Fitting a minibinder to 3-dehydroquinate dehydratase

This site on 3-dehydroquinate dehydratase from Pseudoxanthomonas poses a mixed chemical problem. A strand offers backbone hydrogen bonds, nonpolar side chains spread from it onto a neighbouring helix, and arginines and acidic residues lie around them. Whatever a binder covers here loses contact with water, which is welcome for hydrocarbon but costly for an unpaired polar group.

Target sequence: MSILILRGPHAALTDTPFLDRPLRERASAAGQSLHCRAFASVLDLVAGLRRARRERADLLLLDVGELAIHDASQTHAVRDALDGLPSPYIEVHDDAAHALEPRVQPQHAPLVTVILRDDLPRAYAMALDIALRRLRPSAAAETVHA

Starting binder: SIYILTKKELKKIAKLHKKNDKTVKKRLGKKAKAVLIKLGEASGSYGFLLEVKFKEGKKKKKITFLLNRRYAPEIFSNIIEVFEA

Predicted starting complex, target first:
Amino acid sequence: MSILILRGPHAALTDTPFLDRPLRERASAAGQSLHCRAFASVLDLVAGLRRARRERADLLLLDVGELAIHDASQTHAVRDALDGLPSPYIEVHDDAAHALEPRVQPQHAPLVTVILRDDLPRAYAMALDIALRRLRPSAAAETVHA
Amino acid sequence: SIYILTKKELKKIAKLHKKNDKTVKKRLGKKAKAVLIKLGEASGSYGFLLEVKFKEGKKKKKITFLLNRRYAPEIFSNIIEVFEA
């Protein structure tokens, strides 16, 4: 049982304190291992999404950050990779302008996009709490339609 | 979700929005609201923006949840539960 974090570029961010022990312990207590992979380009994001499909992660937390998507070809590539995911995902941002869904308009939409300006660690914590409630066997099985 | 919505479908979306806004105000109080928004240029690309205000010390902050209309009912409950826990 795993939650995969895909983390994009953040010019001002030099460490990952939001991936520290308390967050991993919260996920582990709910039966979920927490893994993080960074990316810095559209190509690396697409590869990360395709790898997540092959590894069958239960849920993705997608933090695209300041990733530049320059043209329609890149937009299409990202959309196709998202649409190929069998897993639900949640976007996490510290700026509304970073939200991917309005920019790419995938058919496989995120469950929710969490935005907390200038406080990415709390945005991650909130997104994880939502993810873990969504993945609970008794509640999630009754109500989930994607 | 790129398709053209009928007038009936738009009416259902507006009704869902009113229900969501009423629910968040009832459960979380005046600090919360739900707003119907358009997610993109396609005429069927609607969603909900849930805003929850809170304080950290003396600073006022706002967390925002962007919800595709397709998933809003289920995830909306999960979000409310996080704040009520």
């Amino acid at each position: 049982m795993s939650i995969l974090i895909l983390r994009g570029p953040h010019a001002a961010l030099t460490d990952t304190p939001f991936l520290d022990r308390p967050l991993r312990e919260r996920a582990s207590a709910a039966g979920q291992s927490l893994h993080c992979r960074a990316f810095a380009s559209v190509l690396d994001l697409v590869a990360g999404l395709r790898r997540a499909r092959r590894e069958r992660a239960d849920l993705l937390l997608l933090d695209v950050g300041e990733l530049a998507i320059h043209d329609a070809s890149q937009t299409h590539a990202v959309r196709d990779a998202l649409d190929g995911l069998p897993s639900p995902y949640i976007e996490v941002h510290d700026d509304a302008a970073h939200a991917l869904e309005p920019r790419v308009q995938p058919q496989h939409a995120p469950l929710v996009t969490v935005i907390l300006r200038d406080d990415l660690p709390r945005a991650y914590a909130m997104a994880l709490d939502i993810a873990l409630r969504r993945l609970r066997p008794s509640a999630a099985a009754e109500t989930v339609h994607a | 979700s790129i398709y053209i919505l009928t007038k009936k479908e738009l009416k259902k979306i507006a009704k869902l929005h009113k229900k969501n806004d009423k629910t968040v105000k009832k459960r979380l109080g005046k600090k919360a609201k739900a707003v119907l928004i358009k997610l993109g240029e396609a005429s069927g690309s609607y969603g909900f923006l849930l805003e929850v205000k809170f304080k950290e010390g003396k600073k006022k902050k706002k967390i925002t949840f962007l919800l595709n209309r397709r998933y809003a009912p289920e995830i909306f409950s999960n979000i409310i539960e996080v704040f009520e826990a």

The 85-residue binder starts with its third strand paired to the target at Thr113 and Ile115, and its second helix against the target helix carrying Met126 and Ile130. Every residue numbered above 100 belongs to the target, and every substitution is in the binder.

Structures and outcomes are computed, not measured: each change in binding reflects how a structure prediction model scores that variant's interface. Each step modifies the reference, the best design so far, and is judged against it.

Problem 1. What follows from changing glutamate 41 to lysine, alanine 42 to asparagine, threonine 64 to leucine and isoleucine 75 to tryptophan?

Solution. The variant ranks worse. Loop positions 41 and 42 have little contact to lose, and Leu64 keeps the backbone bond to target Ile115. In the second helix, Trp75 loses isoleucine's contact with target Val112, so the ring may be too bulky, though its effect is not isolated.

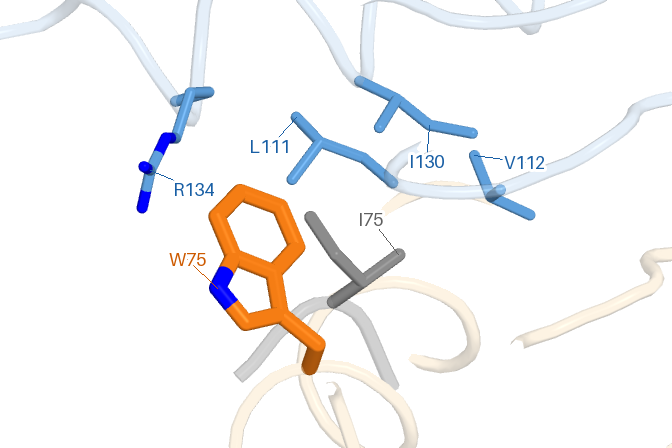
Isoleucine 75 to tryptophan, with the old side chain gray, the new one orange, and target Leu111, Val112, Ile130 and Arg134 blue. In every panel, a dashed line is a polar contact in that particular model; some don't hold up in repeat predictions, and the text doesn't count them.

Problem 2. How does the binder fare with lysine 62 to phenylalanine, phenylalanine 65 to glycine, tyrosine 71 to leucine and glutamate 74 to aspartate?

Solution. It comes out far behind in the prediction and cannot be placed reliably. Phe65 normally reaches from the third strand to target Val112, Val114, Met126 and Ile130. Glycine would leave that nonpolar patch uncovered, a likely contributor.

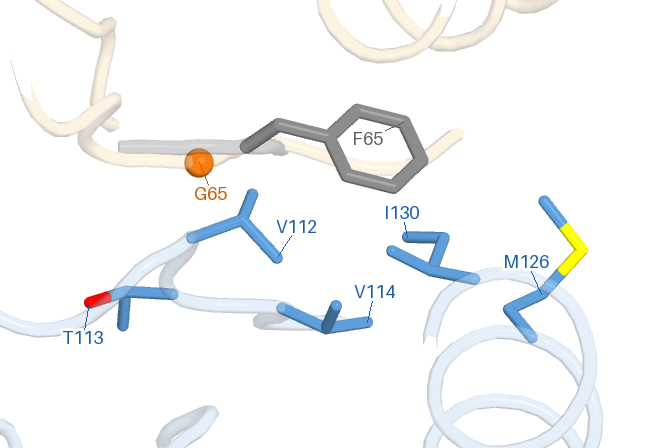
Phenylalanine 65 to glycine, beside target Val112, Val114, Met126 and Ile130.

Problem 3. What happens with phenylalanine 54 to aspartate and phenylalanine 65 to tyrosine?

Solution. The result is far inferior by the score, with no dependable pose. Aspartate removes a second-strand ring that lies against target Leu116 and Arg122, while tyrosine would bring a hydroxyl into the nonpolar patch. Either could be responsible.

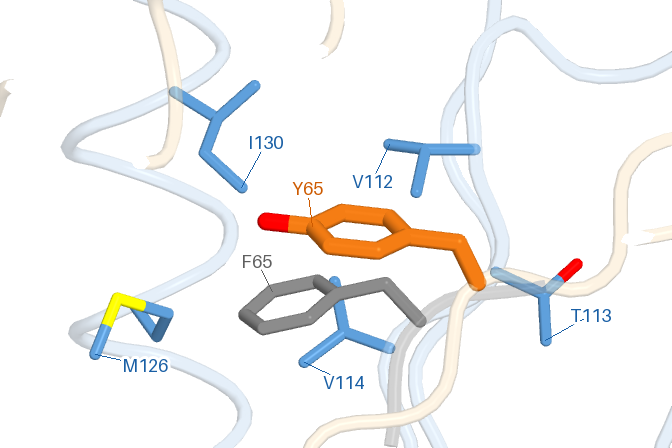
Phenylalanine 65 to tyrosine, laid onto the earlier pose by target Val112, Val114, Met126 and Ile130.

Problem 4. What comes of glutamate 41 to glutamine, lysine 61 to histidine, isoleucine 75 to lysine and asparagine 78 to aspartate?

Solution. The modelled interface deteriorates sharply, and the binder shifts. His61 lacks the salt bridge to target Asp119, Asp78 only grazes the target helix, and Lys75 gives up target Leu111, Val112 and Arg134. A charge at 75 probably suits that largely nonpolar spot poorly.

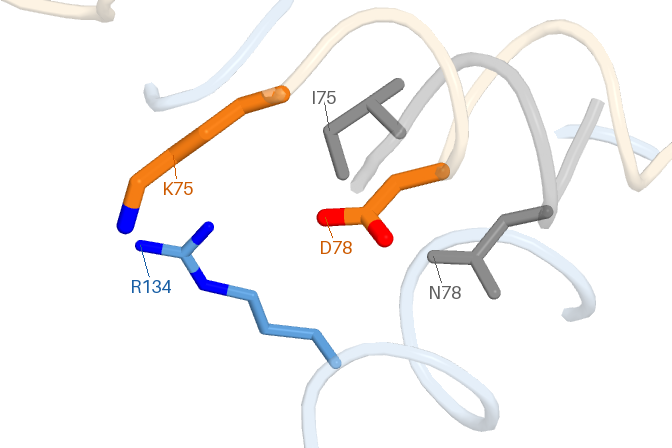
Isoleucine 75 to lysine and asparagine 78 to aspartate near target Arg134, with the old binder laid onto the new pose.

Problem 5. Where do leucine 39 to valine, phenylalanine 65 to aspartate, leucine 66 to phenylalanine and glutamate 74 to aspartate leave the design?

Solution. It ranks far worse, and its placement is uncertain. Burying a carboxylate in place of the Phe65 ring is plausibly costly, although replacing Leu66, which rests on target Pro102 and Thr113, may also matter.

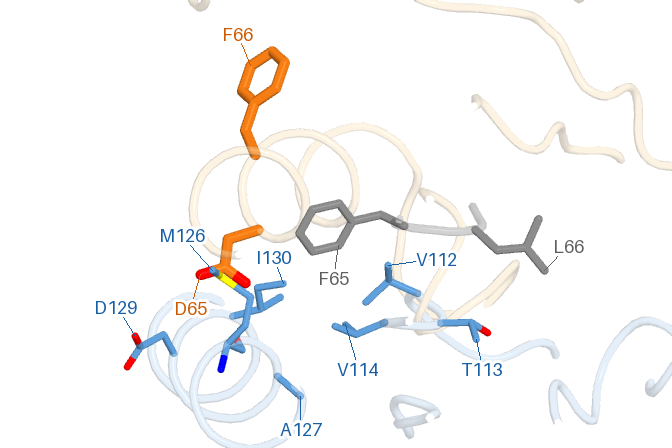
Phenylalanine 65 to aspartate and leucine 66 to phenylalanine, laid onto the earlier pose by target Val112, Thr113, Val114 and Met126.

Problem 6. What is the effect of glutamate 41 to aspartate, phenylalanine 54 to tyrosine, isoleucine 63 to glutamate and glutamate 81 to glutamine?

Solution. The prediction puts this variant far behind, without a trustworthy pose. Glu63 would put a charge where isoleucine covers target Val114, Leu116 and Met126, and Gln81 cannot keep the salt bridge to target Arg133. Both may contribute.

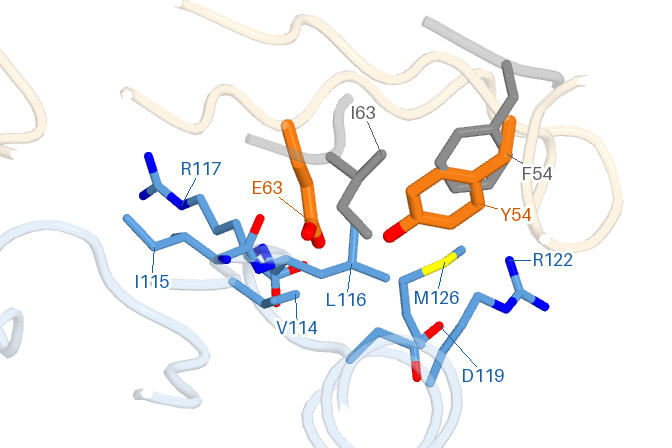
Isoleucine 63 to glutamate and phenylalanine 54 to tyrosine, laid onto the earlier pose by target Val114, Leu116, Arg122 and Met126.

Problem 7. What follows from threonine 23 to valine, glutamate 51 to aspartate, lysine 60 to aspartate and asparagine 78 to leucine?

Solution. The modelled interface improves, and all four substitutions pass into the reference. Only position 78 steadily touches the target: asparagine meets Arg133, whereas leucine also reaches Ile130 and Arg134. Its hydrocarbon probably suits the isoleucine and the arginines' aliphatic stems, though the other substitutions may share the credit.

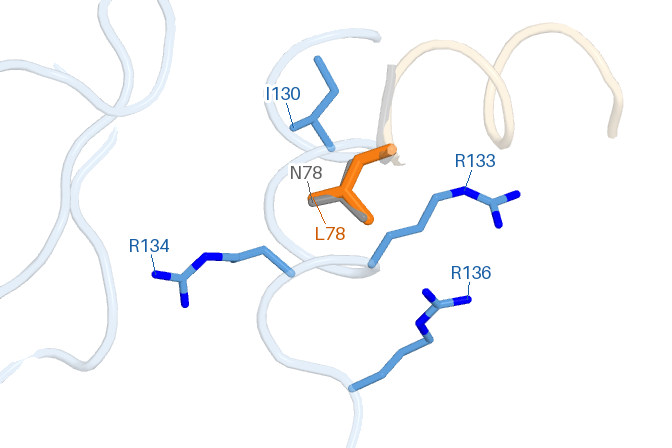
Asparagine 78 to leucine, beside target Ile130, Arg133 and Arg134.

Problem 8. How does the binder fare with arginine 27 to lysine and isoleucine 37 to threonine?

Solution. It comes out far ahead in the prediction and becomes the reference. Neither position, in the first helix and first strand respectively, holds a target contact before or after. Elsewhere, binder Ser45 gains a hydrogen bond to target Glu101 and Tyr46 settles against Glu101 and Pro110, while Phe54 loses its packing. The effect appears indirect, and the contacts do not reveal how it arises.

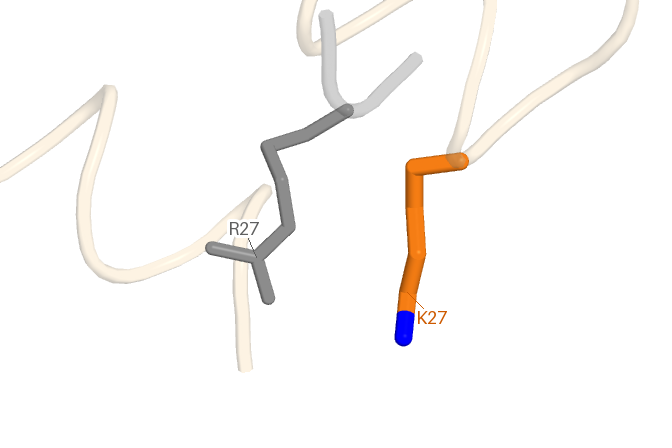
Arginine 27 to lysine, with the old binder laid onto the new pose and no target residue close enough to draw.

Problem 9. What happens with lysine 61 to threonine and glutamate 74 to aspartate?

Solution. The ranking is about level, so the reference stays. Salt bridges from position 61 to target Asp119 and from 74 to target Arg134 both disappear, suggesting that neither is essential. Removing Lys61's charge from beside target Arg122 may offset some loss.

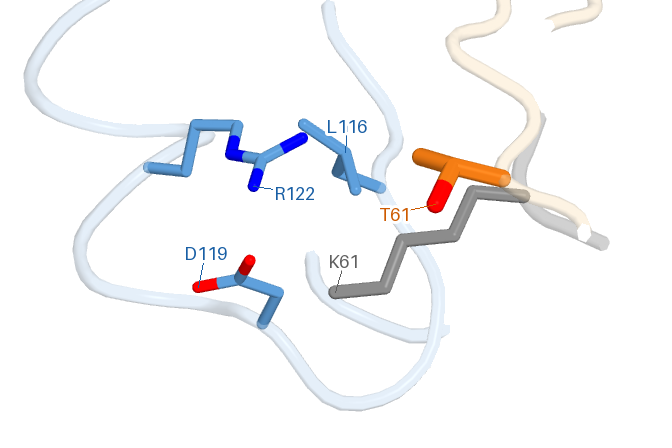
Lysine 61 to threonine, beside target Leu116, Asp119 and Arg122.

Problem 10. What comes of glutamate 56 to phenylalanine and tyrosine 71 to phenylalanine?

Solution. By the score, the pair is far inferior. Phe71 still meets target Leu111, but second-strand Phe56 merely leans on target Arg122, where glutamate forms a salt bridge. Binder Tyr46 also loses its packing against Glu101 and Pro110. Either the missing charge or the missing hydroxyl could be the cause.

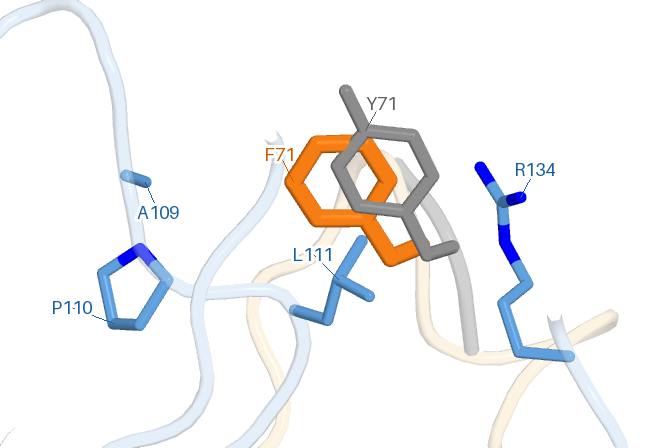
Tyrosine 71 to phenylalanine, beside target Ala109, Pro110 and Leu111.

Problem 11. Where do phenylalanine 54 to leucine and isoleucine 75 to tryptophan leave the design?

Solution. It ranks far worse. Position 54 only brushes target Arg122 either way. Trp75 again loses target Val112, and nearby binder Ile79 loses target Ile130, strengthening the suspicion that a large ring keeps this helix from seating.

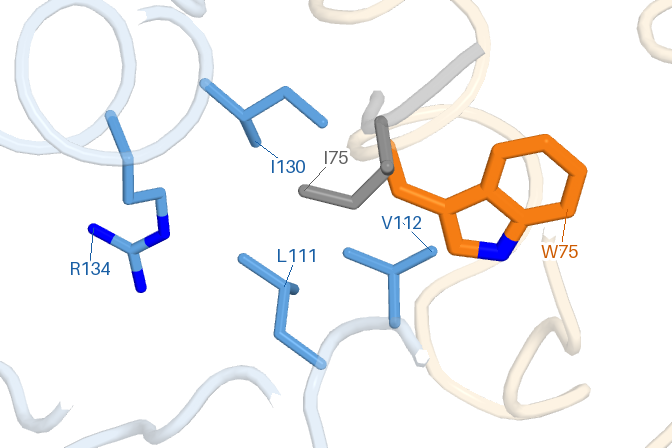
Isoleucine 75 to tryptophan, beside target Leu111, Val112 and Ile130.

Problem 12. What is the effect of threonine 64 to isoleucine, tyrosine 71 to methionine, leucine 78 to tryptophan and phenylalanine 83 to tyrosine?

Solution. The modelled interface deteriorates greatly. The binder moves, losing the backbone bond from 64 to target Ile115 and the packing of 71 on Leu111, 78 on the target helix and 83 on Met126. Extra bulk at 78 may contribute, but this step cannot separate the causes.

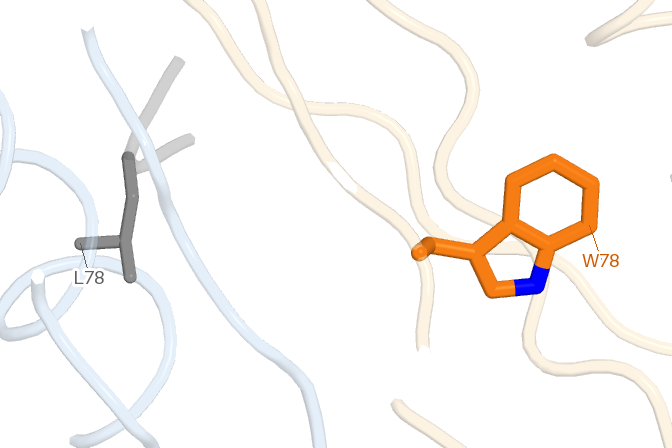
Leucine 78 to tryptophan, with the old binder laid onto the new pose and no target residue near enough to show.

Problem 13. What follows from tyrosine 46 to phenylalanine, threonine 64 to phenylalanine, leucine 67 to isoleucine and isoleucine 75 to methionine?

Solution. This variant falls far behind in the prediction. Positions 64, 67 and 75 keep their contacts, but Phe46 loses its hold on the target, and binder Ser45 and Asn68 lose hydrogen bonds. Tyr46 hydrogen-bonds to target Thr113 in the reference, so its hydroxyl may anchor the loop.

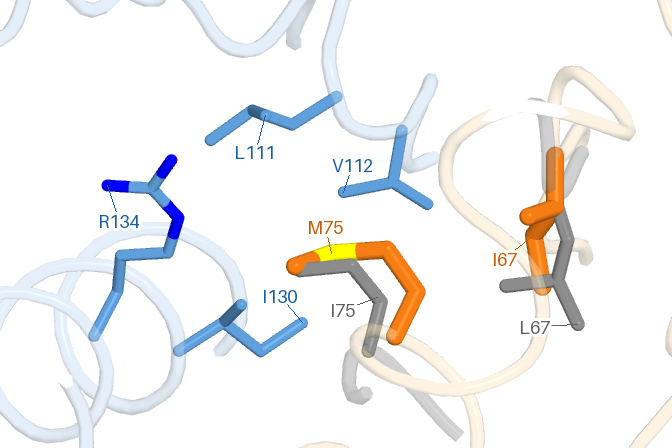
Isoleucine 75 to methionine and leucine 67 to isoleucine, beside target Leu111 and Val112.

Problem 14. How does the binder fare with lysine 12 to glutamate, serine 43 to alanine, lysine 62 to isoleucine and alanine 72 to valine?

Solution. It is far inferior by the score. Position 62 only skims the target and the others have no lasting contact, so direct contacts offer no explanation. Ser45 and Tyr46 do lose their contacts with target Glu101, perhaps because nearby Ser43 helps shape their loop.

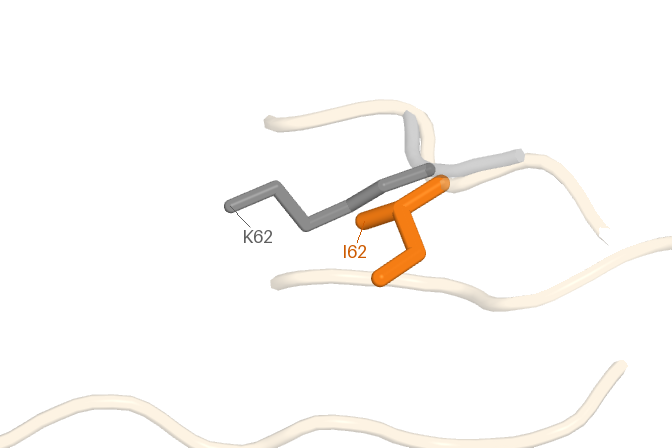
Lysine 62 to isoleucine, with no target residue close enough to draw.

Problem 15. What happens with serine 45 to alanine and leucine 49 to alanine?

Solution. The prediction is essentially unchanged, and neither is kept. Ala45 still hydrogen-bonds to target Glu101, using backbone, so the serine hydroxyl seems dispensable. Position 49, in the second strand, has no steady contact either way.

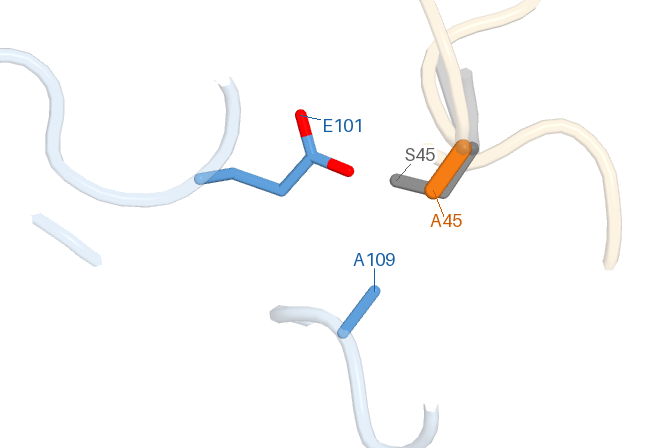
Serine 45 to alanine, beside target Glu101 and Ala109.

Problem 16. What comes of leucine 10 to glutamate and alanine 72 to valine?

Solution. The variant ranks about the same, and the reference stands. Neither helical position engages the target before or after, which probably explains the tolerance.

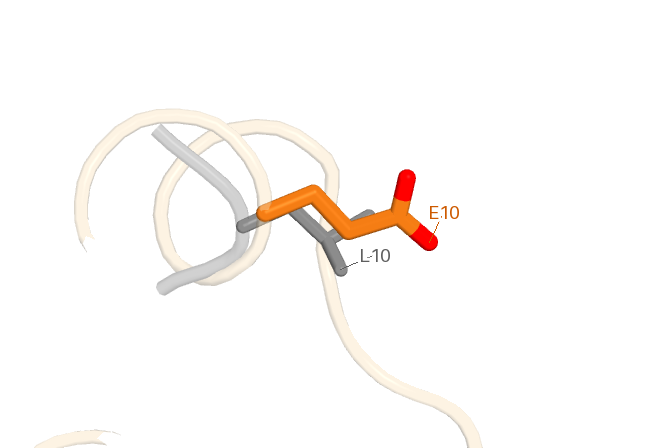
Leucine 10 to glutamate, with no target residue near enough to show.

Problem 17. Where do aspartate 51 to asparagine, glutamate 56 to aspartate, lysine 62 to isoleucine and alanine 72 to valine leave the design?

Solution. It roughly ties with the reference, which stays. Asp56 preserves the salt bridge to target Arg122, despite lying near target Asp119, and the others have little or no contact. Tolerance of Ile62 and Val72 here points suspicion in step 14 toward positions 12 and 43.

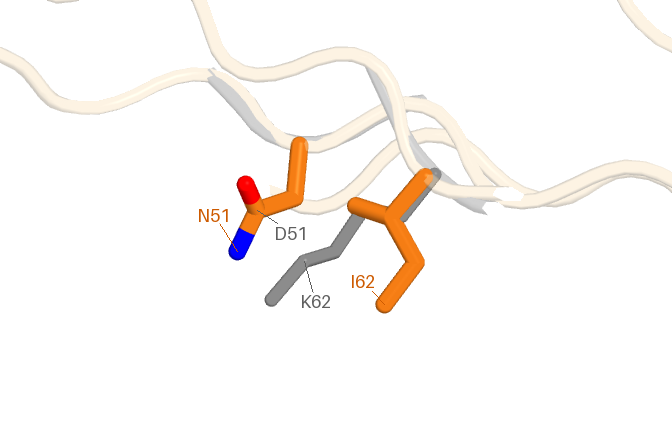
Lysine 62 to isoleucine and aspartate 51 to asparagine, with no target residue in drawing range.

Problem 18. What is the effect of lysine 61 to asparagine and tyrosine 71 to glutamate?

Solution. The score hardly moves, and neither is adopted. Asn61 gives up the bridge to target Asp119, while Glu71 still rests on target Leu111, presumably through its methylene groups. Tyrosine thus seems optional at 71, making position 56 the likelier cause in step 10.

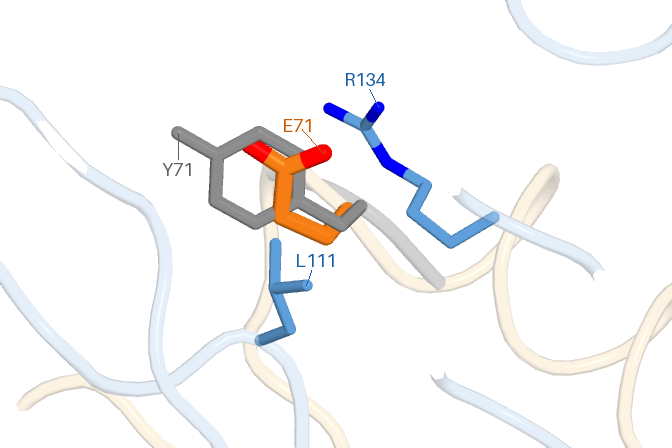
Tyrosine 71 to glutamate, beside target Leu111 and Arg134.

Problem 19. What follows from lysine 61 to arginine, isoleucine 63 to valine, leucine 66 to tyrosine and glutamate 74 to aspartate?

Solution. The variant comes out about even and is not kept. Arg61 retains the bridge to target Asp119, Val63 keeps Leu116 but loses Met126, and Asp74 loses its bridge to Arg134. Tyr66 preserves the backbone bond to target Thr113, so intact strand pairing may explain the tolerance.

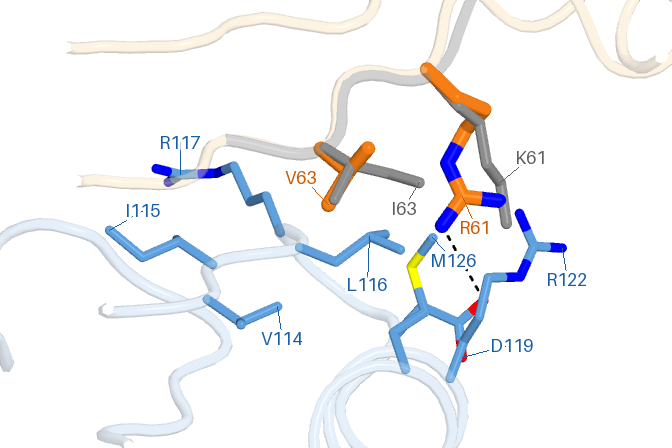
Isoleucine 63 to valine and lysine 61 to arginine, beside target Leu116, Asp119, Arg122 and Met126.

The best design overall comes from step 8 and ranks far better than the start. It carries Val23, Lys27, Thr37, Asp51, Asp60 and Leu78, and its interface is predicted with confidence.

Final binder: SIYILTKKELKKIAKLHKKNDKVVKKKLGKKAKAVLTKLGEASGSYGFLLDVKFKEGKKDKKITFLLNRRYAPEIFSLIIEVFEA

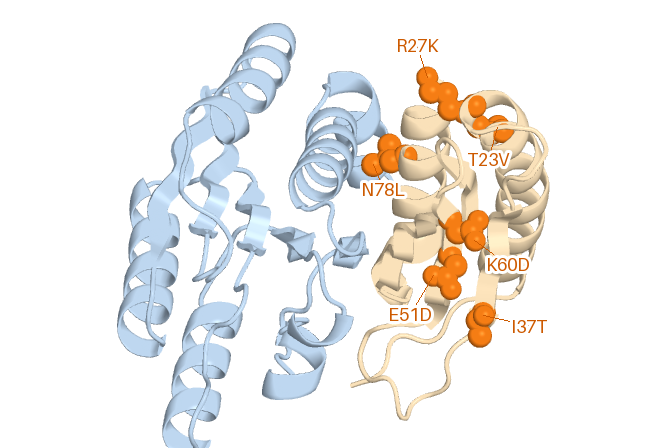
The final complex, with the target pale blue, the binder pale orange and side chains that differ from the start as orange spheres.

The predictions favor a binder strand whose backbone at 64, 66 and 68 pairs with target Ile115, Thr113 and Leu111, with phenylalanine at 65 and a branched aliphatic residue at 63 covering the nonpolar patch. On the binder helix, they favor isoleucine at 75 against target Leu111 and Val112, and leucine at 78 against Ile130 and the neighbouring arginines. At the rim, they favor tyrosine at 46 for target Thr113 and an acid at 56 for target Arg122, while binder positions 61, 71 and 74 are more forgiving.

Because substitutions come in groups, these preferences are inferences. On that basis, the predictions argue against charge at 63, 65 or 75, glycine or tyrosine at 65, tryptophan at 75 or 78, and changes that draw the Tyr46 loop away from the target.